# Editing a minibinder against a Sutterella nitroreductase domain-containing protein

The surface covered by the binder, on a nitroreductase domain-containing protein from Sutterella, comprised a loop near the N-terminus, a helical segment and part of a strand. It was rich in arginine and lysine, interspersed with nonpolar and acidic side chains.

Target sequence: MKNSDFLNILQSRRSQGPKMQKAPAPSEEVLEAAALAARAAPSHNPAFPVRFVVADSREKLADIFEAALGPDADQAMRERARSKALKGECAILVIGPKPSHDTPAWMDRENLMTAGGALTNFLNVLWAEGFAAKTVTSREITDPQGLFDPETERLLCFILCGTQAAPAEPRPASPSILSRW

The starting minibinder had 93 residues and met this surface with its N-terminal loop, an acidic helix 1 and helix 4.

Starting sequence: VFYDPDDDGGGDGDDDVDDFYDASPPPEVIDILEEVARDDGDEEALANLRRIRDAPPEKIDRMLLAFFSRLPKEKRKKGARKWKERMRAERRQ

Predicted starting complex, target first:
Amino acid sequence: MKNSDFLNILQSRRSQGPKMQKAPAPSEEVLEAAALAARAAPSHNPAFPVRFVVADSREKLADIFEAALGPDADQAMRERARSKALKGECAILVIGPKPSHDTPAWMDRENLMTAGGALTNFLNVLWAEGFAAKTVTSREITDPQGLFDPETERLLCFILCGTQAAPAEPRPASPSILSRW
Amino acid sequence: VFYDPDDDGGGDGDDDVDDFYDASPPPEVIDILEEVARDDGDEEALANLRRIRDAPPEKIDRMLLAFFSRLPKEKRKKGARKWKERMRAERRQ
């Protein structure tokens, strides 16, 4: 890859939500490439503190999000929660370790920094391959139904993605985040 | 939520209609929704939001979620626009 092409891809990336996402979903080859790029994020933890799970059943994901509301949620609350799981052409869960009472704060901090780098590398591959993607926050999951072990893991966020329906607007100029001391 | 308030890839805005709820603590969400209710002259919504603000702290999150989830989509869109304006104004400072 030429240096200028690589820099342009990284610097131009935008989030594009479900209205900009159309069929087809990313292929298995693209998803594996994104996971490989994510795995390259720097990690203090040799066990690599994040994994990516493609949700093959969007209805089961919707069930999980709805269950997190608890038994007293009304119909409108349930419909909103389910809707978040059903948008886009592909949903990818970003799962990381859950700190225990004895986990040093620095360890969780470094794990989350690695997860952020991995997520961004994943998103950059999707962007480079012509996909629209957006990260979405979810509520704390109380019954993950086998998606992860809630004693040791947590859902960090999820990705909704699909083939880019239209080019993103150029990123407006921003102040530099680099300075000297 | 990894929201980019300057990303308007379709110009439509529908994808981000709920982002302010997910990105903001309850008092800020309530402030935005009160603005919408005042603009619309919706005294019942203002009374409900006051009730939520004055609720015991452990109940606020659930009461606000129920209120927000029942809100018509058009009012949620107004909230999202007000939130975006606030975020852009804060950045320019």

All structures and binding outcomes described here were computed rather than measured, and experiments might show otherwise. Each design was made from, and compared with, the best one so far, termed the incumbent.

## 1. P5G + D61E + R62H + L65D

P5G + D61E + R62H + L65D was evaluated for its effect on binding, and the prediction was favorable. In binder helix 4, L65 had rested against target M77; D65 kept that contact and added salt bridges to target R80 and R139. Binder R62 had hydrogen-bonded to the backbone of target L69, whereas H62 lay against target D72 and M77. Binder positions 5 (loop) and 61 (helix 4) made no stable contact before or after.

Elsewhere, binder D6 gained a salt bridge to target R14, binder D18 shifted its packing from target R80 to K84, and binder D22 lost its bridge to R80. A carboxylate beside the target's arginines plausibly helped, although no edit was isolated. All four were carried forward.

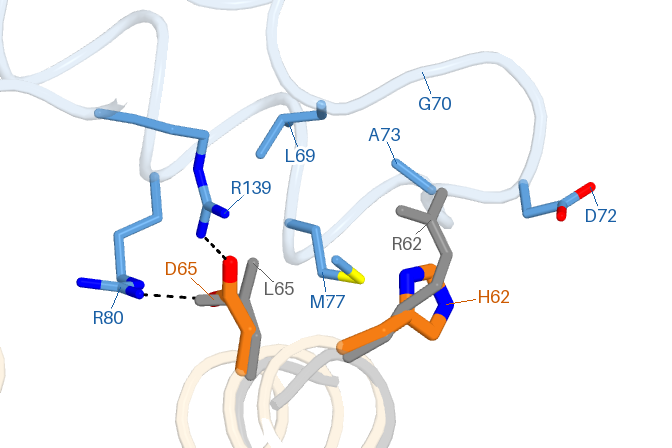
R62H and L65D with target L69, D72, M77, R80 and R139; old side chains are gray, new ones orange and target residues blue. These views use one predicted model apiece and draw its polar contacts as dashes; the description keeps to bonds found in a majority of the models.

## 2. Y21F

With Y21F, the binder was predicted to bind far less avidly. Y21, in binder helix 1, had only grazed target R80, and after the edit the binder could not be placed reliably. So marginal a contact did not explain so large a response to removing a hydroxyl. The incumbent was retained.

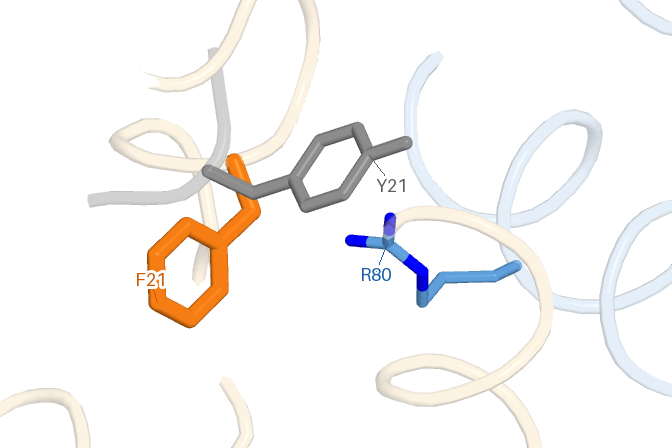
Y21F beside target R80.

## 3. E28L + R70N

In the case of E28L + R70N, modelled binding improved. In binder helix 4, the salt bridge from R70 to target D74 gave way to a hydrogen bond from N70. Position 28, in binder helix 2, had no lasting contact in either form. A short, neutral amide may have suited this loop aspartate better than a long, flexible cation, but this comparison could not separate the edits. Both entered the incumbent.

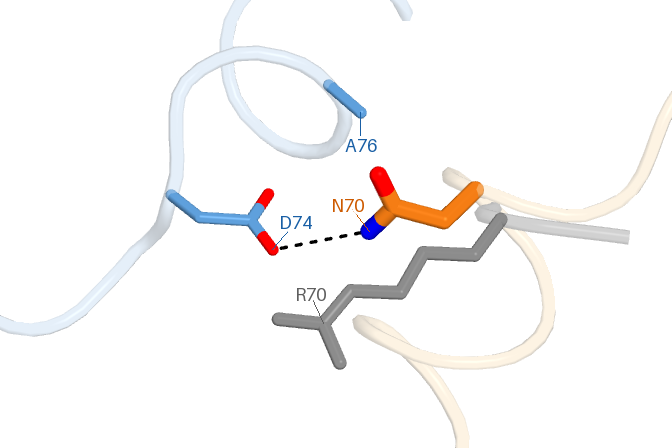
R70N with target D74 and A76.

## 4. Y21D

Checked in silico, Y21D looked like a severe downgrade. The binder's tyrosine had lightly brushed target R80, and the aspartate variant yielded no dependable binding geometry. Although an acid near arginine might seem attractive, aspartate lacks the ring's bulk and is a poor helix former, either of which may have mattered in helix 1. The edit was discarded.

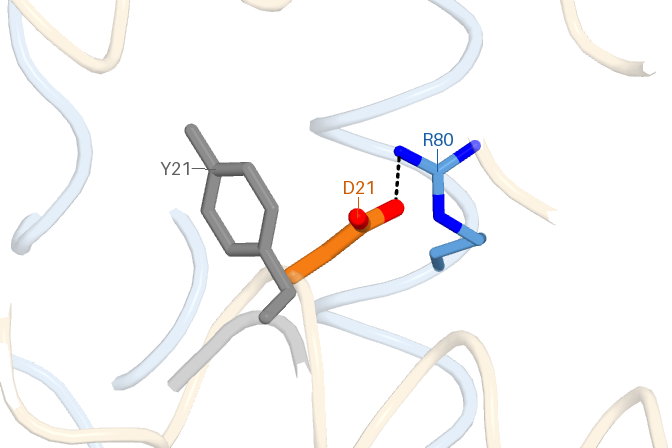
Y21D beside target R80.

## 5. Y21F

Y21F was evaluated again, now on the incumbent carrying L28 and N70, and the predicted effect on binding was favorable. Where binder Y21 had scarcely reached target R80, F21 packed against it, as aromatic rings often do with arginine.

The same edit had fared far worse in design 2, and the contacts did not explain the reversal. It may have reflected the changed background or uncertainty in the predictions, so the benefit could not be assumed to be general. F21 was carried forward.

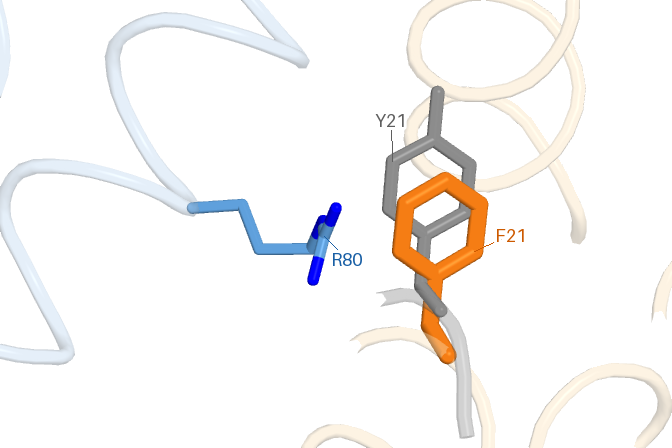
Y21F with target R80.

## 6. V1I + D8K + F21V + N70T

With V1I + D8K + F21V + N70T, the binder was expected to bind much less avidly. No trustworthy arrangement of the complex emerged, so only the former contacts were known. In the binder's loop, V1 had skimmed target T137 and D8 had hydrogen-bonded to the backbone of target G17. Binder F21 and N70 had engaged target R80 and D74, respectively.

D8K reversed a charge beside a basic target loop, F21V removed a ring, and both F21V and N70T put β-branched residues into helices. Any of these could have contributed, and none of the four edits was kept.

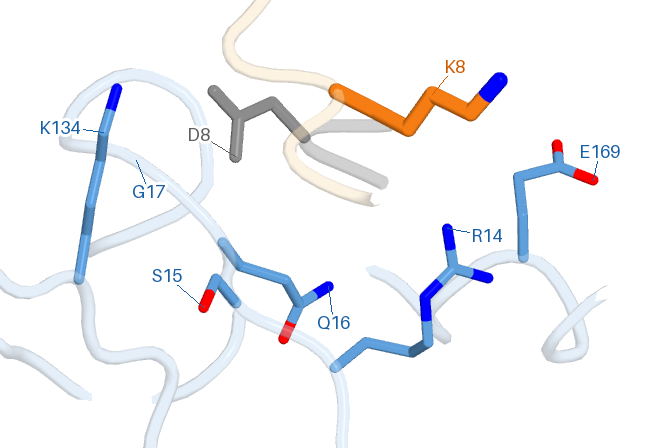
D8K with target R14, S15, Q16, G17, K134 and E169.

## 7. N70K

As for N70K, predicted binding suffered. The hydrogen bond from binder N70 to target D74 became a salt bridge, while binder D8 gained a backbone hydrogen bond with target S15 and packing against target A168. These apparent gains did not account for the result. One possibility was that an exposed ion pair repaid too little of the cost of ordering a long side chain. N70 stayed.

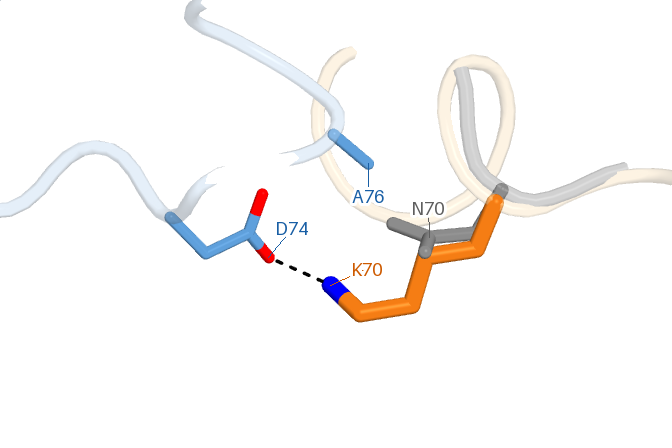
N70K with target D74 and A76.

## 8. F68E

Examined in silico, F68E appeared to be a major downgrade. F68, in binder helix 4, had lain against target R80, and with glutamate there the binder found no well-defined position. The ring may have supported the arginine, the binder's own fold or both, in a way that an opposite charge could not. The incumbent stood.

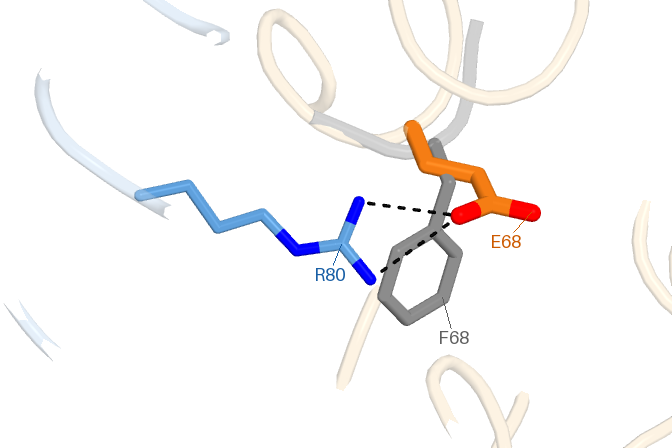
F68E beside target R80.

## 9. N70R

N70R was assessed for its effect on binding, and the computed verdict was unfavorable. Restoring the binder's original arginine replaced the hydrogen bond to target D74 with a salt bridge. This reversion isolated position 70 and suggested that asparagine had contributed to the gain in design 3. With lysine also falling short, the site seemed to prefer a compact amide to a long cation. N70 was retained.

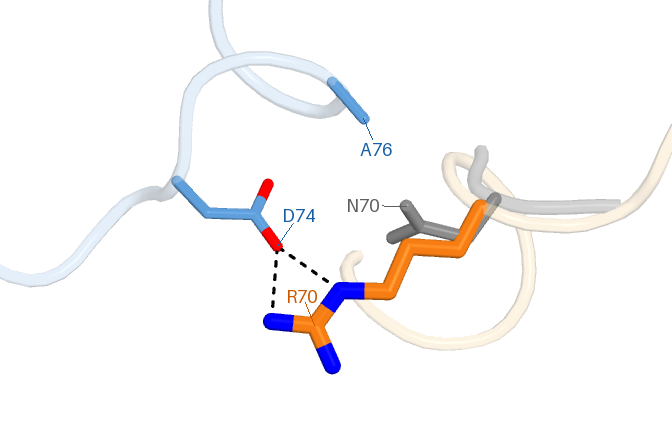
N70R with target D74 and A76.

## 10. D12I

With D12I, the binder was predicted to bind more avidly. Neither residue at this binder loop position touched the target consistently, but contacts shifted elsewhere. Binder D15 and D16 gained salt bridges to target K134 and K19, respectively. Against this, binder D15 lost its hydrogen bond to the target K19 backbone, binder D4 lost its packing with target S15, and the binder's own K84 approached the like-charged target K19.

The benefit was presumably indirect, perhaps because removing one acid from a crowded run let its neighbours settle differently. This design became the incumbent.

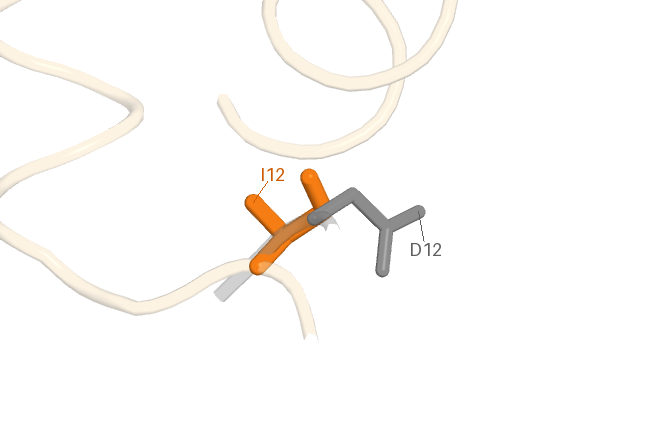
D12I, with no target residue close enough to be drawn.

## 11. E90L

Regarding E90L, modelled binding was essentially unaffected. Neither side chain at this site in binder helix 5 engaged the target steadily. Binder D4 regained its packing against target S15 without evident benefit, and the edit was not adopted.

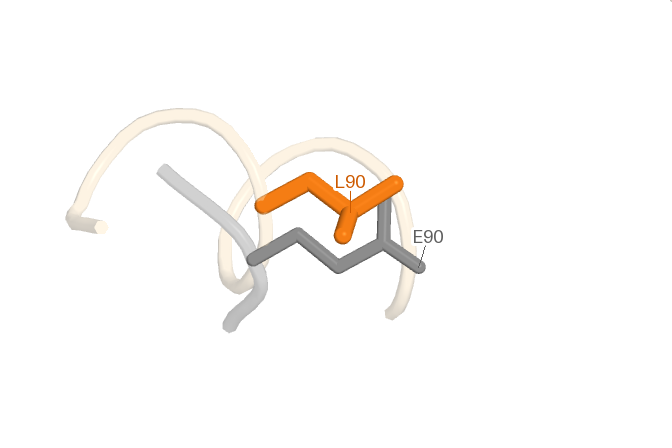
E90L, with no target residue near enough to show.

## 12. F21Q

Tested in silico, F21Q looked like a large downgrade. In the incumbent, binder F21 now made only glancing contact with target R80. Q21 hydrogen-bonded to that arginine, but binder R76 also came close to it, a potentially repulsive pairing. Together with Y21D, the result suggested that a polar partner for R80 could not replace aromatic bulk, which might have helped to organize this part of the binder. F21 remained.

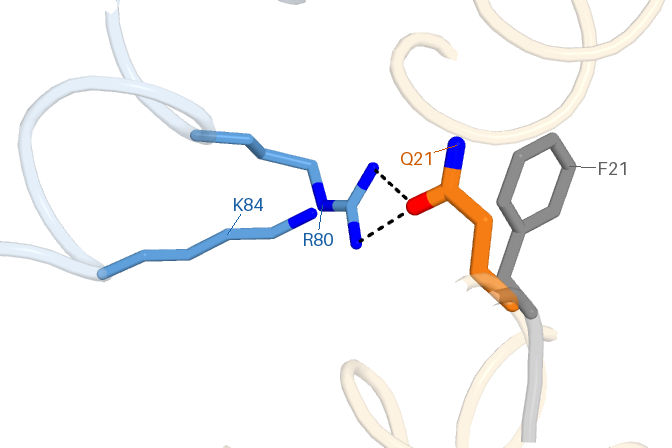
F21Q with target R80 and K84.

## 13. P27Q

P27Q was evaluated for its effect on binding, and the prediction was neutral. Position 27, in binder helix 2, formed no persistent target contact as either proline or glutamine, consistent with a tolerant site outside the interface. The incumbent was unchanged.

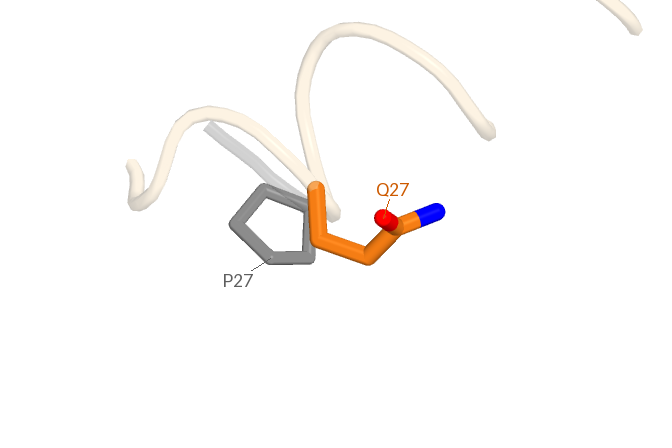
P27Q, with no target residue within drawing range.

## 14. R76Q + E90L

With R76Q + E90L, the binder was expected to bind much as before. Both edits lay in binder helix 5, where Q76, like R76, only brushed target R80 and position 90 again lacked a stable contact. Binder F2 lost its packing against target C157. Removing a positive charge near R80 thus brought no net gain in this combination, and neither edit was kept.

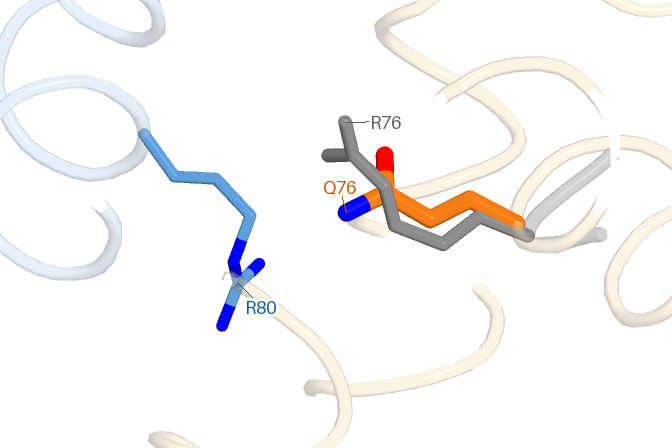
R76Q beside target R80.

## 15. P27Q + D54E

In the case of P27Q + D54E, computed binding was about the same. Binder positions 27 (helix 2) and 54 (helix 3) had no sustained contact with the target before or after, and D54E preserved the charge. The incumbent was retained.

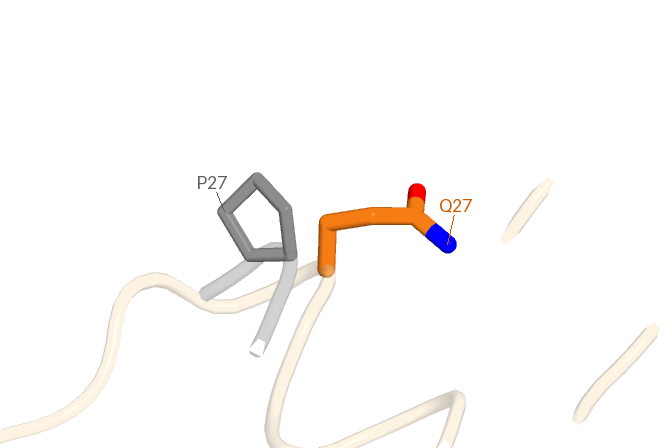
P27Q, with no target residue close enough to appear.

## The resulting binder

The best overall was design 10, which carried P5G + D12I + Y21F + E28L + D61E + R62H + L65D + R70N. It was predicted to bind far better than the starting design, and its interface was modelled with confidence.

Final sequence: VFYDGDDDGGGIGDDDVDDFFDASPPPLVIDILEEVARDDGDEEALANLRRIRDAPPEKIEHMLDAFFSNLPKEKRKKGARKWKERMRAERRQ

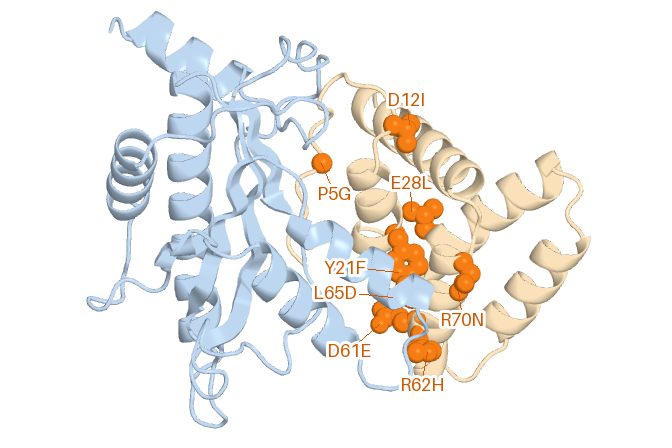
The final complex, with the target pale blue, the binder pale orange and side chains that differ from the start as orange spheres.

## What the target favored

The predictions favored acidic side chains facing the target's basic surface. Binder D8, D15 and D16 paired with target K19, binder D15 and D19 with target K134, binder D18 with target R80, and binder D22 with target K84. Binder D65 bridged target R80 and R139. Nonpolar contact came from binder F2, against target L119, T135 and C157, and from binder H62, D65, A66 and S69 around target M77. These roles were read from the modelled complex rather than isolated by single edits.

Single edits pointed to aromatic rings at binder positions 21 and 68 beside target R80, with phenylalanine surpassing tyrosine at 21 only in the later background. They also favored asparagine at 70, opposite target D74, and isoleucine over aspartate at 12, apparently indirectly. The edits tried at binder positions 27, 54, 76 and 90 made little difference. The predictions argued against trading either ring for an acid, or F21 for glutamine, and against placing lysine or arginine at 70, even though each formed a salt bridge.